# Nanobody design against a Flavobacterium RelE/ParE toxin

The target was a type II toxin-antitoxin system RelE/ParE family toxin from Flavobacterium.

Target sequence: MRKVVISKRATYELEDLFDFLDYKWSIDIRKKVAQKLNKNIEKIRLNPELFPKSTVRNTRKCVVSKQISLYYDFDEKNLNILRIFDTRQDPNKIKKIE

Starting nanobody, numbered sequentially rather than by an antibody scheme: QVQLVETGGGLVQAGGSLRLSCATSGFTFSKQDHGWYRQAPGKERELVASISKGGSTNYADSVKGRFTISRDNAKNTISLEMNSLKPDDTAVYYCNILFKGLPSIQNWGQGTQVTVSS

In silico complex, binder last:
């Protein structure tokens, strides 16, 4: 079973997302978002080819909600969470992942 | 990348003491809550001590009064002082970030073995 690891950049993005949710919304909403993120992380750990590749790299995008996507890649041992991205931001930032 | 490296384990007699250390890199240490976990053979990994970014601590009932978690923001390290060790404390000990509500994230290191003999 692959080990789920998180990148430095995705760690900062998760910190920012949760701080935003706690500030703008509530702890209860942040908890629900966290549960949905974790459910999708487990899904892609078990089946990492479930979601389509990006147009420019072997990086894959898991859509968690209307606003939140996970960007990941994988190998035989690891599922690597590369970005946690709020899609209300500029769509051209997806190209900068590469 | 996010890394956590545990040191300080070993073999100790019951009633003895050990101090574990966790060197971290690849994230903003001062913004994160941290924890020490342990996993005994055939058991699930359990959180034994946690420390918030603000310094607040919590302990599992089984270790209260015997274990002390601390953090050093200048060195990006987390420590676990373990006193009055019991054979039941025998386990591999791991440190990690407390990713609130994301238990599937497993940036686990190799851990450090603590063995308590009677």
């Amino acid at each position: 079973m692959r080990k789920v690891v998180i990148s430095k950049r995705a760690t900062y993005e998760l910190e920012d997302l949760f701080d935003f949710l706690d500030y703008k919304w509530s702890i209860d909403i942040r908890k629900k978002v966290a549960q949905k993120l974790n459910k999708n992380i487990e899904k892609i750990r078990l089946n990492p080819e479930l979601f389509p590749k990006s147009t420019v790299r072997n990086t894959r995008k898991c859509v968690v909600s209307k606003q939140i996507s996970l960007y990941y890649d994988f190998d035989e041992k690891n599922l690597n969470i590369l970005r946690i991205f709020d899609t209300r931001q500029d769509p051209n930032k997806i190209k900068k992942i590469e | 990348q996010v890394q956590l490296v545990e040191t300080g384990g070993g073999l100790v007699q019951a009633g003895g003491s050990l101090r574990l250390s966790c060197a971290t890199s690849g994230f903003t240490f001062s913004k994160q809550d941290h924890g020490w976990y342990r996993q005994a053979p055939g058991k699930e990994r359990e959180l034994v001590a946690s420390i918030s970014k603000g310094g607040s601590t919590n302990y599992a009932d089984s270790v209260k009064g015997r274990f002390t978690i601390s953090r050093d923001n200048a060195k990006n390290t987390i420590s676990l002082e373990m006193n009055s060790l019991k054979p039941d404390d025998t386990a591999v000990y791991y440190c990690n970030i407390l990713f609130k509500g994301l238990p599937s994230i497993q940036n686990w290191g190799q851990g450090t073995q603590v063995t308590v003999s009677s």

All structures and effects described here came from computation, and none was measured by experiment.

## 1. I105→K

The binder's I105, in CDR3, lay against the target's I6 and I41. The I105→K substitution was predicted to reduce affinity greatly, and the starting nanobody remained the working design. The mutant could not be placed reliably on the target, probably because a charged amine was a poor partner for two isoleucines.

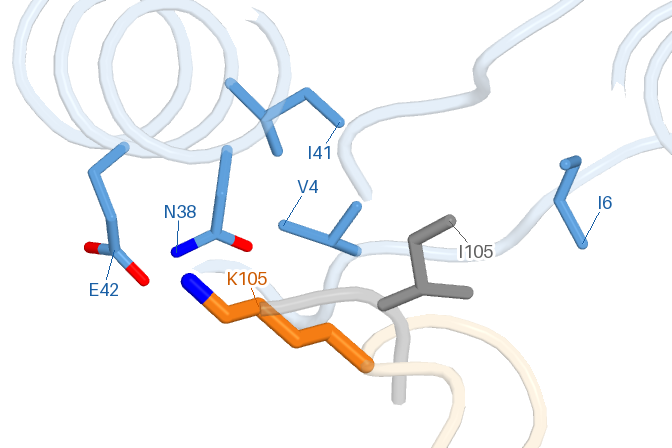
I105→K overlaid on the earlier pose near target I6 and I41, with the old side chain gray, the new one orange and target residues blue. Throughout, dashed lines are the polar contacts of just the one model drawn; the text goes by what most predictions agree on, which may be fewer bonds.

## 2. G101→R

G101 in CDR3 only grazed the target's A34, Q35 and N38. G101→R seemed to diminish predicted affinity sharply and was dropped. No dependable pose emerged. Arginine may have been too bulky here, or the loop may have needed glycine's backbone freedom.

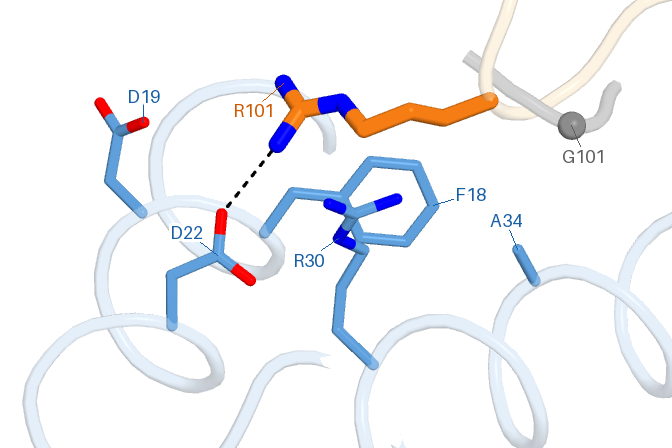
G101→R with target F18, D19, D22, R30 and A34.

## 3. T28→M

T28 in CDR1 rested against the target's Y12. According to the structural model, T28→M left binding about the same, and it was not kept. Methionine leaned on the same tyrosine, so its extra length apparently added little.

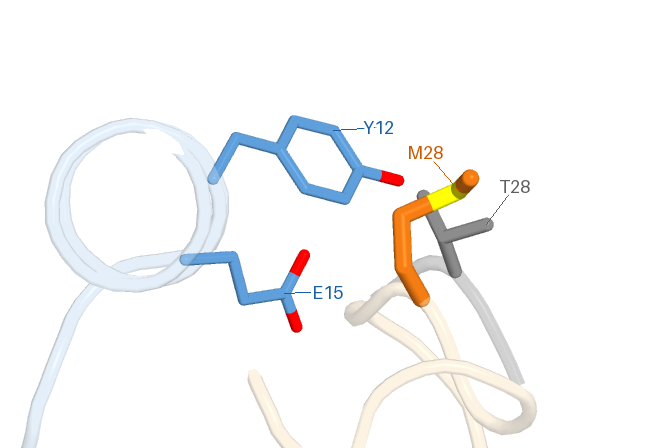
T28→M with target Y12 and E15.

## 4. S104→D

S104 in CDR3 hydrogen-bonded to the target's N38 and E42, with its backbone also bonding to N38. The S104→D mutation compromised computed affinity and was rejected. Its pose was uncertain, but replacing a hydroxyl donor with a carboxylate would plausibly have turned the bond with E42 into repulsion.

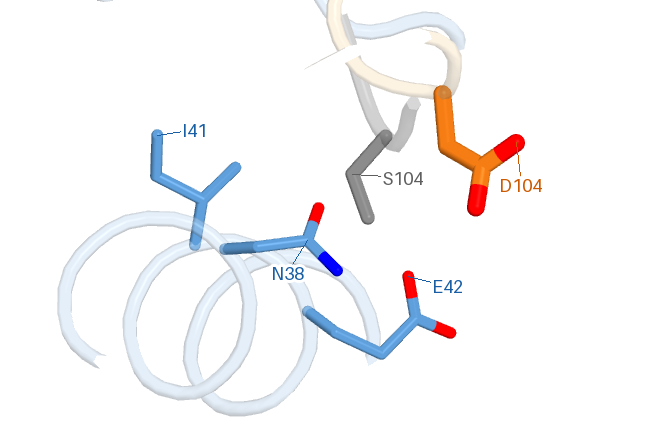
S104→D with target N38, I41 and E42.

## 5. L102→D

L102 in CDR3 nestled among the target's L14, F18, A34, L37 and N38. The L102→D substitution was expected to reduce affinity severely, so the working design stayed as it was. The model found no convincing arrangement for the complex. Burying a charge in this mostly hydrophobic patch was probably too costly.

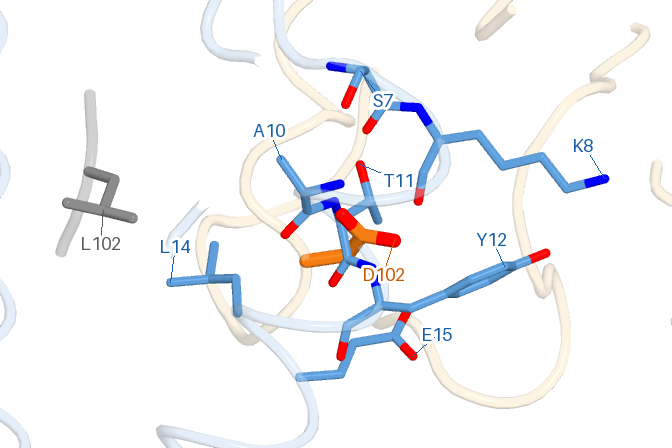
L102→D overlaid on the earlier pose, with target residues including T11, Y12, L14 and E15.

## 6. L102→A + Q106→K

L102 filled that same patch, while Q106, further along CDR3, paired backbone to backbone with the target's V4. L102→A + Q106→K seemed to diminish predicted affinity greatly, and neither change was kept. The pose was unreliable. Alanine likely left the patch underfilled, although the lysine could have contributed too.

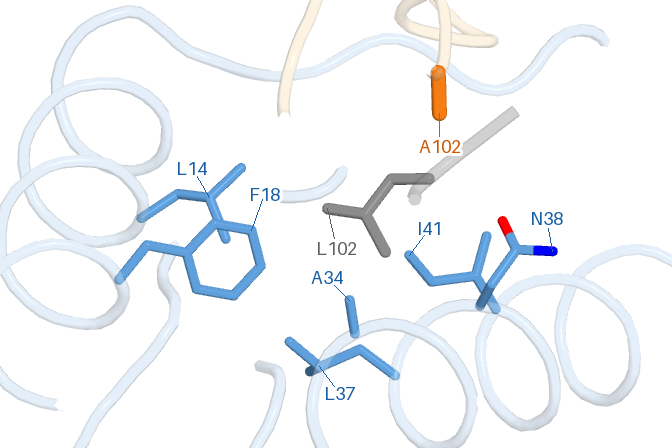
L102→A overlaid on the earlier pose, with target L14, F18, A34, L37 and N38.

## 7. Q32→H

Q32 in CDR1 lay against the target's E15 and hydrogen-bonded to it. According to the structural model, Q32→H increased binding, and this mutant became the working design. Histidine kept both interactions, and the backbone of the binder's T28 gained a hydrogen bond to E15. The stiffer ring may have helped organize CDR1 around the glutamate.

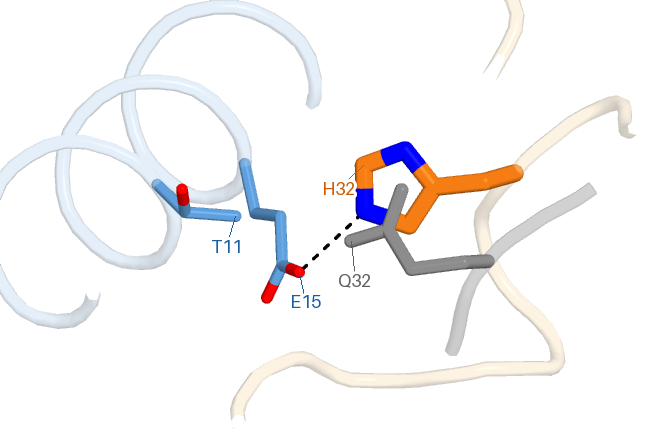
Q32→H with target T11 and E15.

## 8. G26→Y + F99→V

G26 in CDR1 brushed the target's K8 and Y12, and F99 in CDR3 covered the target's I6, T11 and L14. The G26→Y + F99→V mutation badly compromised computed affinity and was discarded. No trustworthy pose was found. Valine may have been too small to replace the ring, or tyrosine may have distorted CDR1.

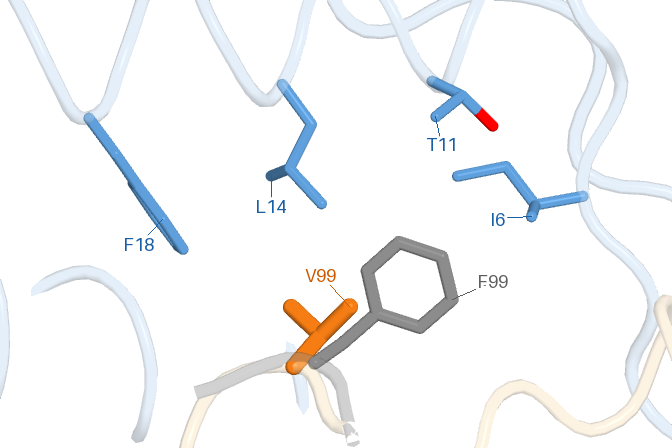
F99→V overlaid on the earlier pose, with target I6, T11, L14 and F18.

## 9. F99→W + K100→W

F99 contacted the target's I6, T11 and L14, while its CDR3 neighbor K100 sat close to the like charge of the target's R30. The F99→W + K100→W substitutions enhanced predicted affinity, and both joined H32 in the working design.

W99 kept I6 and T11, and W100 spread over the target's L14, E15 and F18. The binder's Q106 gained a hydrogen bond to the backbone of target V4, while its I105 lost touch with target I41. Removing a repulsion and covering more nonpolar surface could explain the gain, but neither tryptophan was tested alone.

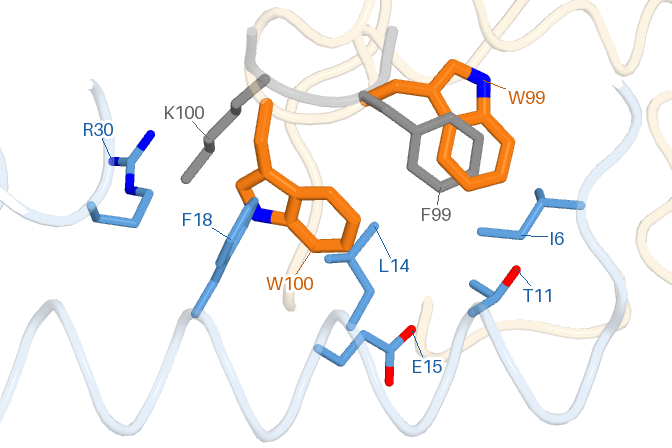
F99→W + K100→W with target I6, T11, L14, E15, F18 and R30.

## 10. T28→D + N107→R

T28 now hydrogen-bonded to the target's E15 through both backbone and side chain. N107 in CDR3 lay along the target's V5 and I6 and bonded to the I6 backbone. T28→D + N107→R seemed to diminish modelled affinity drastically and was not adopted.

D28 made no lasting contact, and R107 only skimmed target K3, V4 and V5. The binder's W99 and I105 lost target I6, and its Q106 lost the backbone pairing with V4. Aspartate may have been repelled by E15, and arginine may have pried CDR3 off the target's strand.

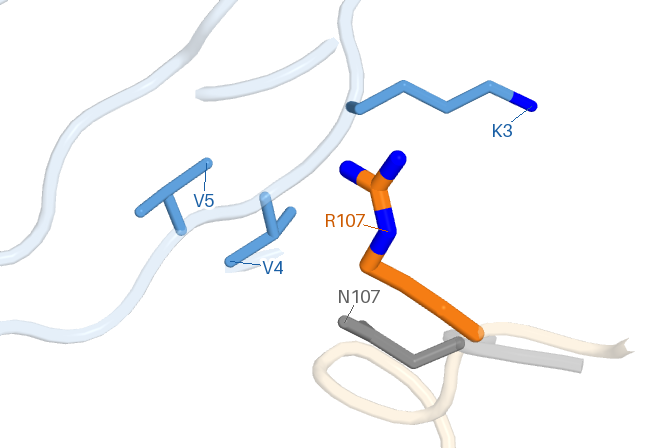
N107→R with target K3, V4 and V5, the old binder overlaid on the new pose.

## 11. L102→N

In the working design, L102 touched the target's F18, A34, L37 and N38. According to the structural model, L102→N decreased binding, so leucine stayed. Asparagine contacted only N38, forming a hydrogen bond, while the binder's P103 and S104 lost their hold on that residue. The new polar bond apparently could not repay these losses and the missing hydrophobic contact.

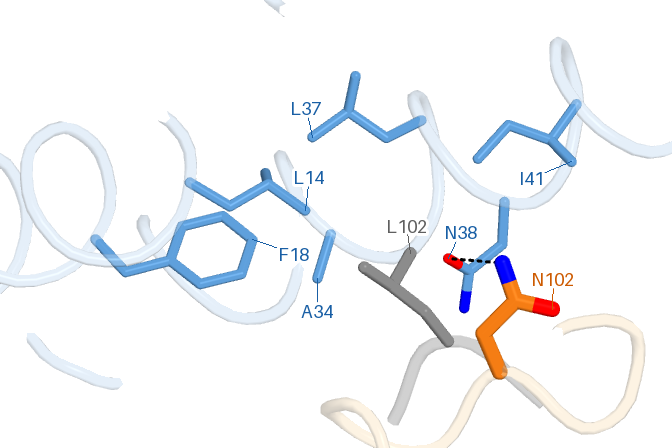
L102→N with target F18, A34, L37 and N38.

## 12. P103→W

P103 in CDR3 sat against the target's N38. The P103→W mutation essentially spared predicted affinity and was not carried forward. Tryptophan touched target N38 and E42, and the backbones of binder W103 and G101 bonded to N38. However, the binder's L102 lost N38 and its S104 lost E42, so gains and losses seem to have cancelled.

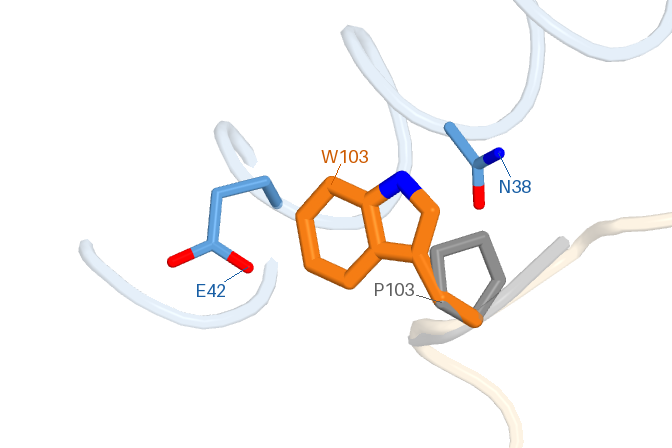
P103→W with target N38 and E42.

## 13. W100→G + S104→H

W100 covered the target's L14, E15 and F18. S104 bonded to the target's N38 and E42 and also touched I41. The W100→G + S104→H substitutions reduced computed affinity greatly and were rejected.

Glycine merely grazed target A34, and histidine kept E42 but lost N38 and I41. The binder's W99 picked up target L14, while its Q106 lost a bond to V4. Both the missing ring and the lost N38 bonds plausibly mattered.

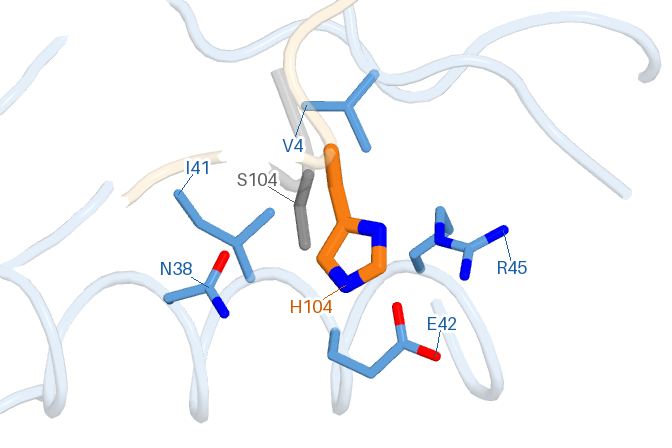
S104→H with target N38, I41, E42 and R45.

## 14. F27→Y + T28→A

F27 in CDR1 made only glancing contact with the target's T11, Y12 and E15, and T28 hydrogen-bonded to E15. F27→Y + T28→A seemed to diminish predicted affinity sharply, leaving the working design unchanged.

Tyrosine remained peripheral, and alanine rested on target Y12 without bonding to E15. In CDR3, I105 regained target I41, but Q106 and N107 lost hydrogen bonds to the target's strand, and N107 also left V5. This suggested that disturbing CDR1 shifted the whole binder, though either change could have been responsible.

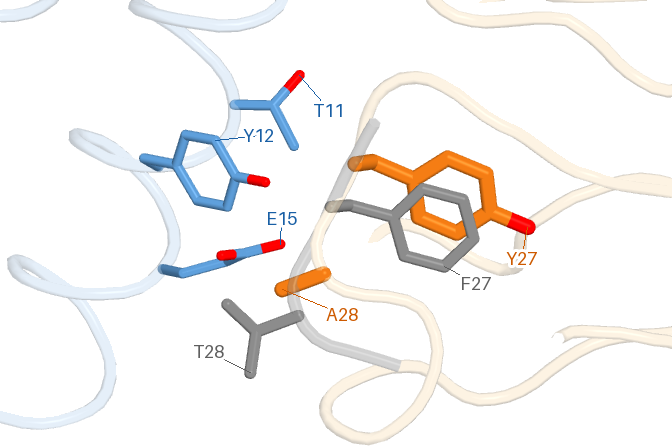
F27→Y + T28→A with target T11, Y12 and E15.

## 15. F27→R

The binder's F27 lay at the fringe of the interface, near the target's T11, Y12 and E15. According to the structural model, F27→R decreased binding greatly, and it was dropped.

Arginine formed a salt bridge with target D16, leaned on Y12 and bonded to its backbone, while the binder's W99 gained target L14. The binder lost the T28 backbone bond to E15 and a Q106 bond to V4. These contacts did not readily explain so large a drop. Phenylalanine may have been supporting the shape of CDR1.

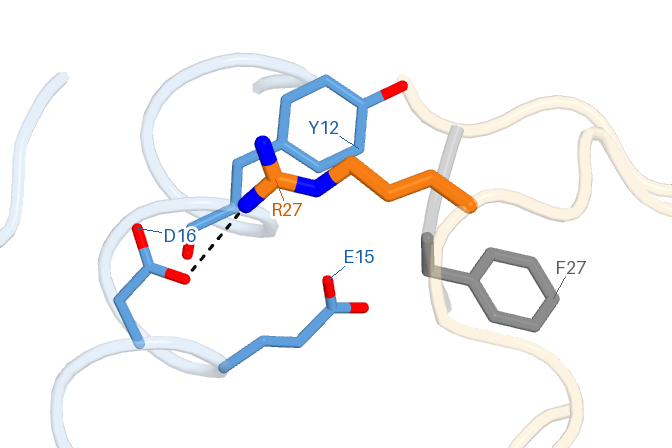
F27→R with target Y12, E15 and D16, the old binder overlaid on the new pose.

## 16. L102→M

The binder's L102 sat among the target's F18, A34, L37 and N38. The L102→M mutation boosted predicted affinity greatly, and the mutant became the working design. Methionine touched the same residues, and the binder's W100 additionally reached target R30. The similar contacts left the size of the gain unexplained, but a flexible, unbranched chain may have fitted more snugly while staying nonpolar, unlike aspartate or asparagine.

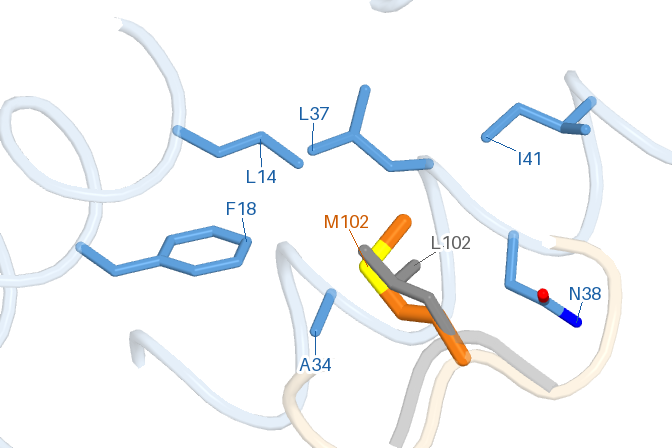
L102→M with target L14, F18, A34, L37 and N38.

## 17. G26→H + Q106→D

G26 lay loosely near the target's K8, T11 and Y12. Q106 touched the target's K3 and bonded to the V4 backbone through both its own backbone and its side chain. The G26→H + Q106→D substitutions reduced expected affinity and were not kept.

Histidine rested against target K8. Aspartate retained K3 and the backbone pairing but lost the side-chain bond, and the binder's N107 lost target V5. Aspartate's lack of a side-chain donor could account for this, though histidine's part was unresolved.

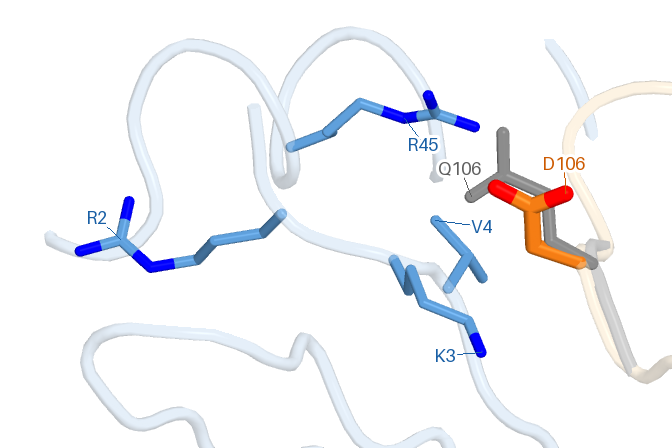
Q106→D with target R2, K3, V4 and R45.

## The final design

The best design carried Q32→H + F99→W + K100→W + L102→M. It was predicted to bind far better than the starting nanobody, with a confidently modelled interface.

Final sequence: QVQLVETGGGLVQAGGSLRLSCATSGFTFSKHDHGWYRQAPGKERELVASISKGGSTNYADSVKGRFTISRDNAKNTISLEMNSLKPDDTAVYYCNILWWGMPSIQNWGQGTQVTVSS

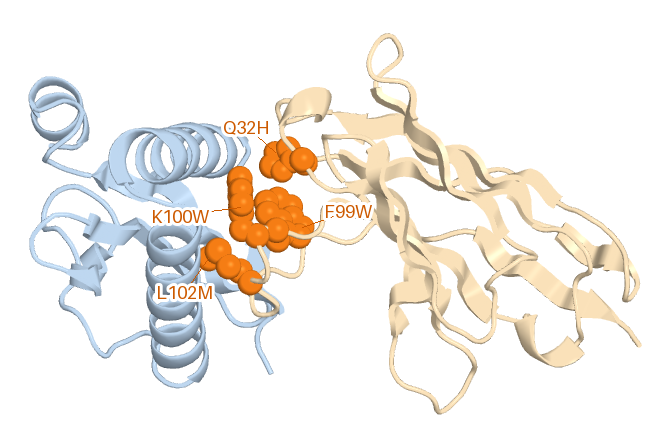
The final complex, with the target pale blue, the binder pale orange and side chains that differ from the start as orange spheres.

## What the target wanted from a binder

The predictions favored a hydrophobic CDR3 core. Methionine did best at binder position 102, against target F18, A34, L37 and N38. Tryptophans at 99 and 100, favored as a pair, covered target I6, T11, L14, E15, F18 and R30, and isoleucine suited position 105 beside target I6.

Around this core, the predictions favored uncharged hydrogen-bonding side chains. The binder's S104 engaged target N38 and E42, its Q106 and N107 held the strand at V4 to I6, and its T28 and H32 bonded to E15. The binder's K31 added a salt bridge to target D19, though this position was never varied.

The models disfavored polar or charged residues at binder position 102, lysine at 105, aspartate at 104, and arginine at 27 or 101. Shrinking 99, 100 or 102 also looked risky, although each was tried only alongside another change. Methionine at 28 and tryptophan at 103 were tolerated without benefit, and new contacts brought no predicted gain when they displaced the established hydrogen bonds to target E15 or N38.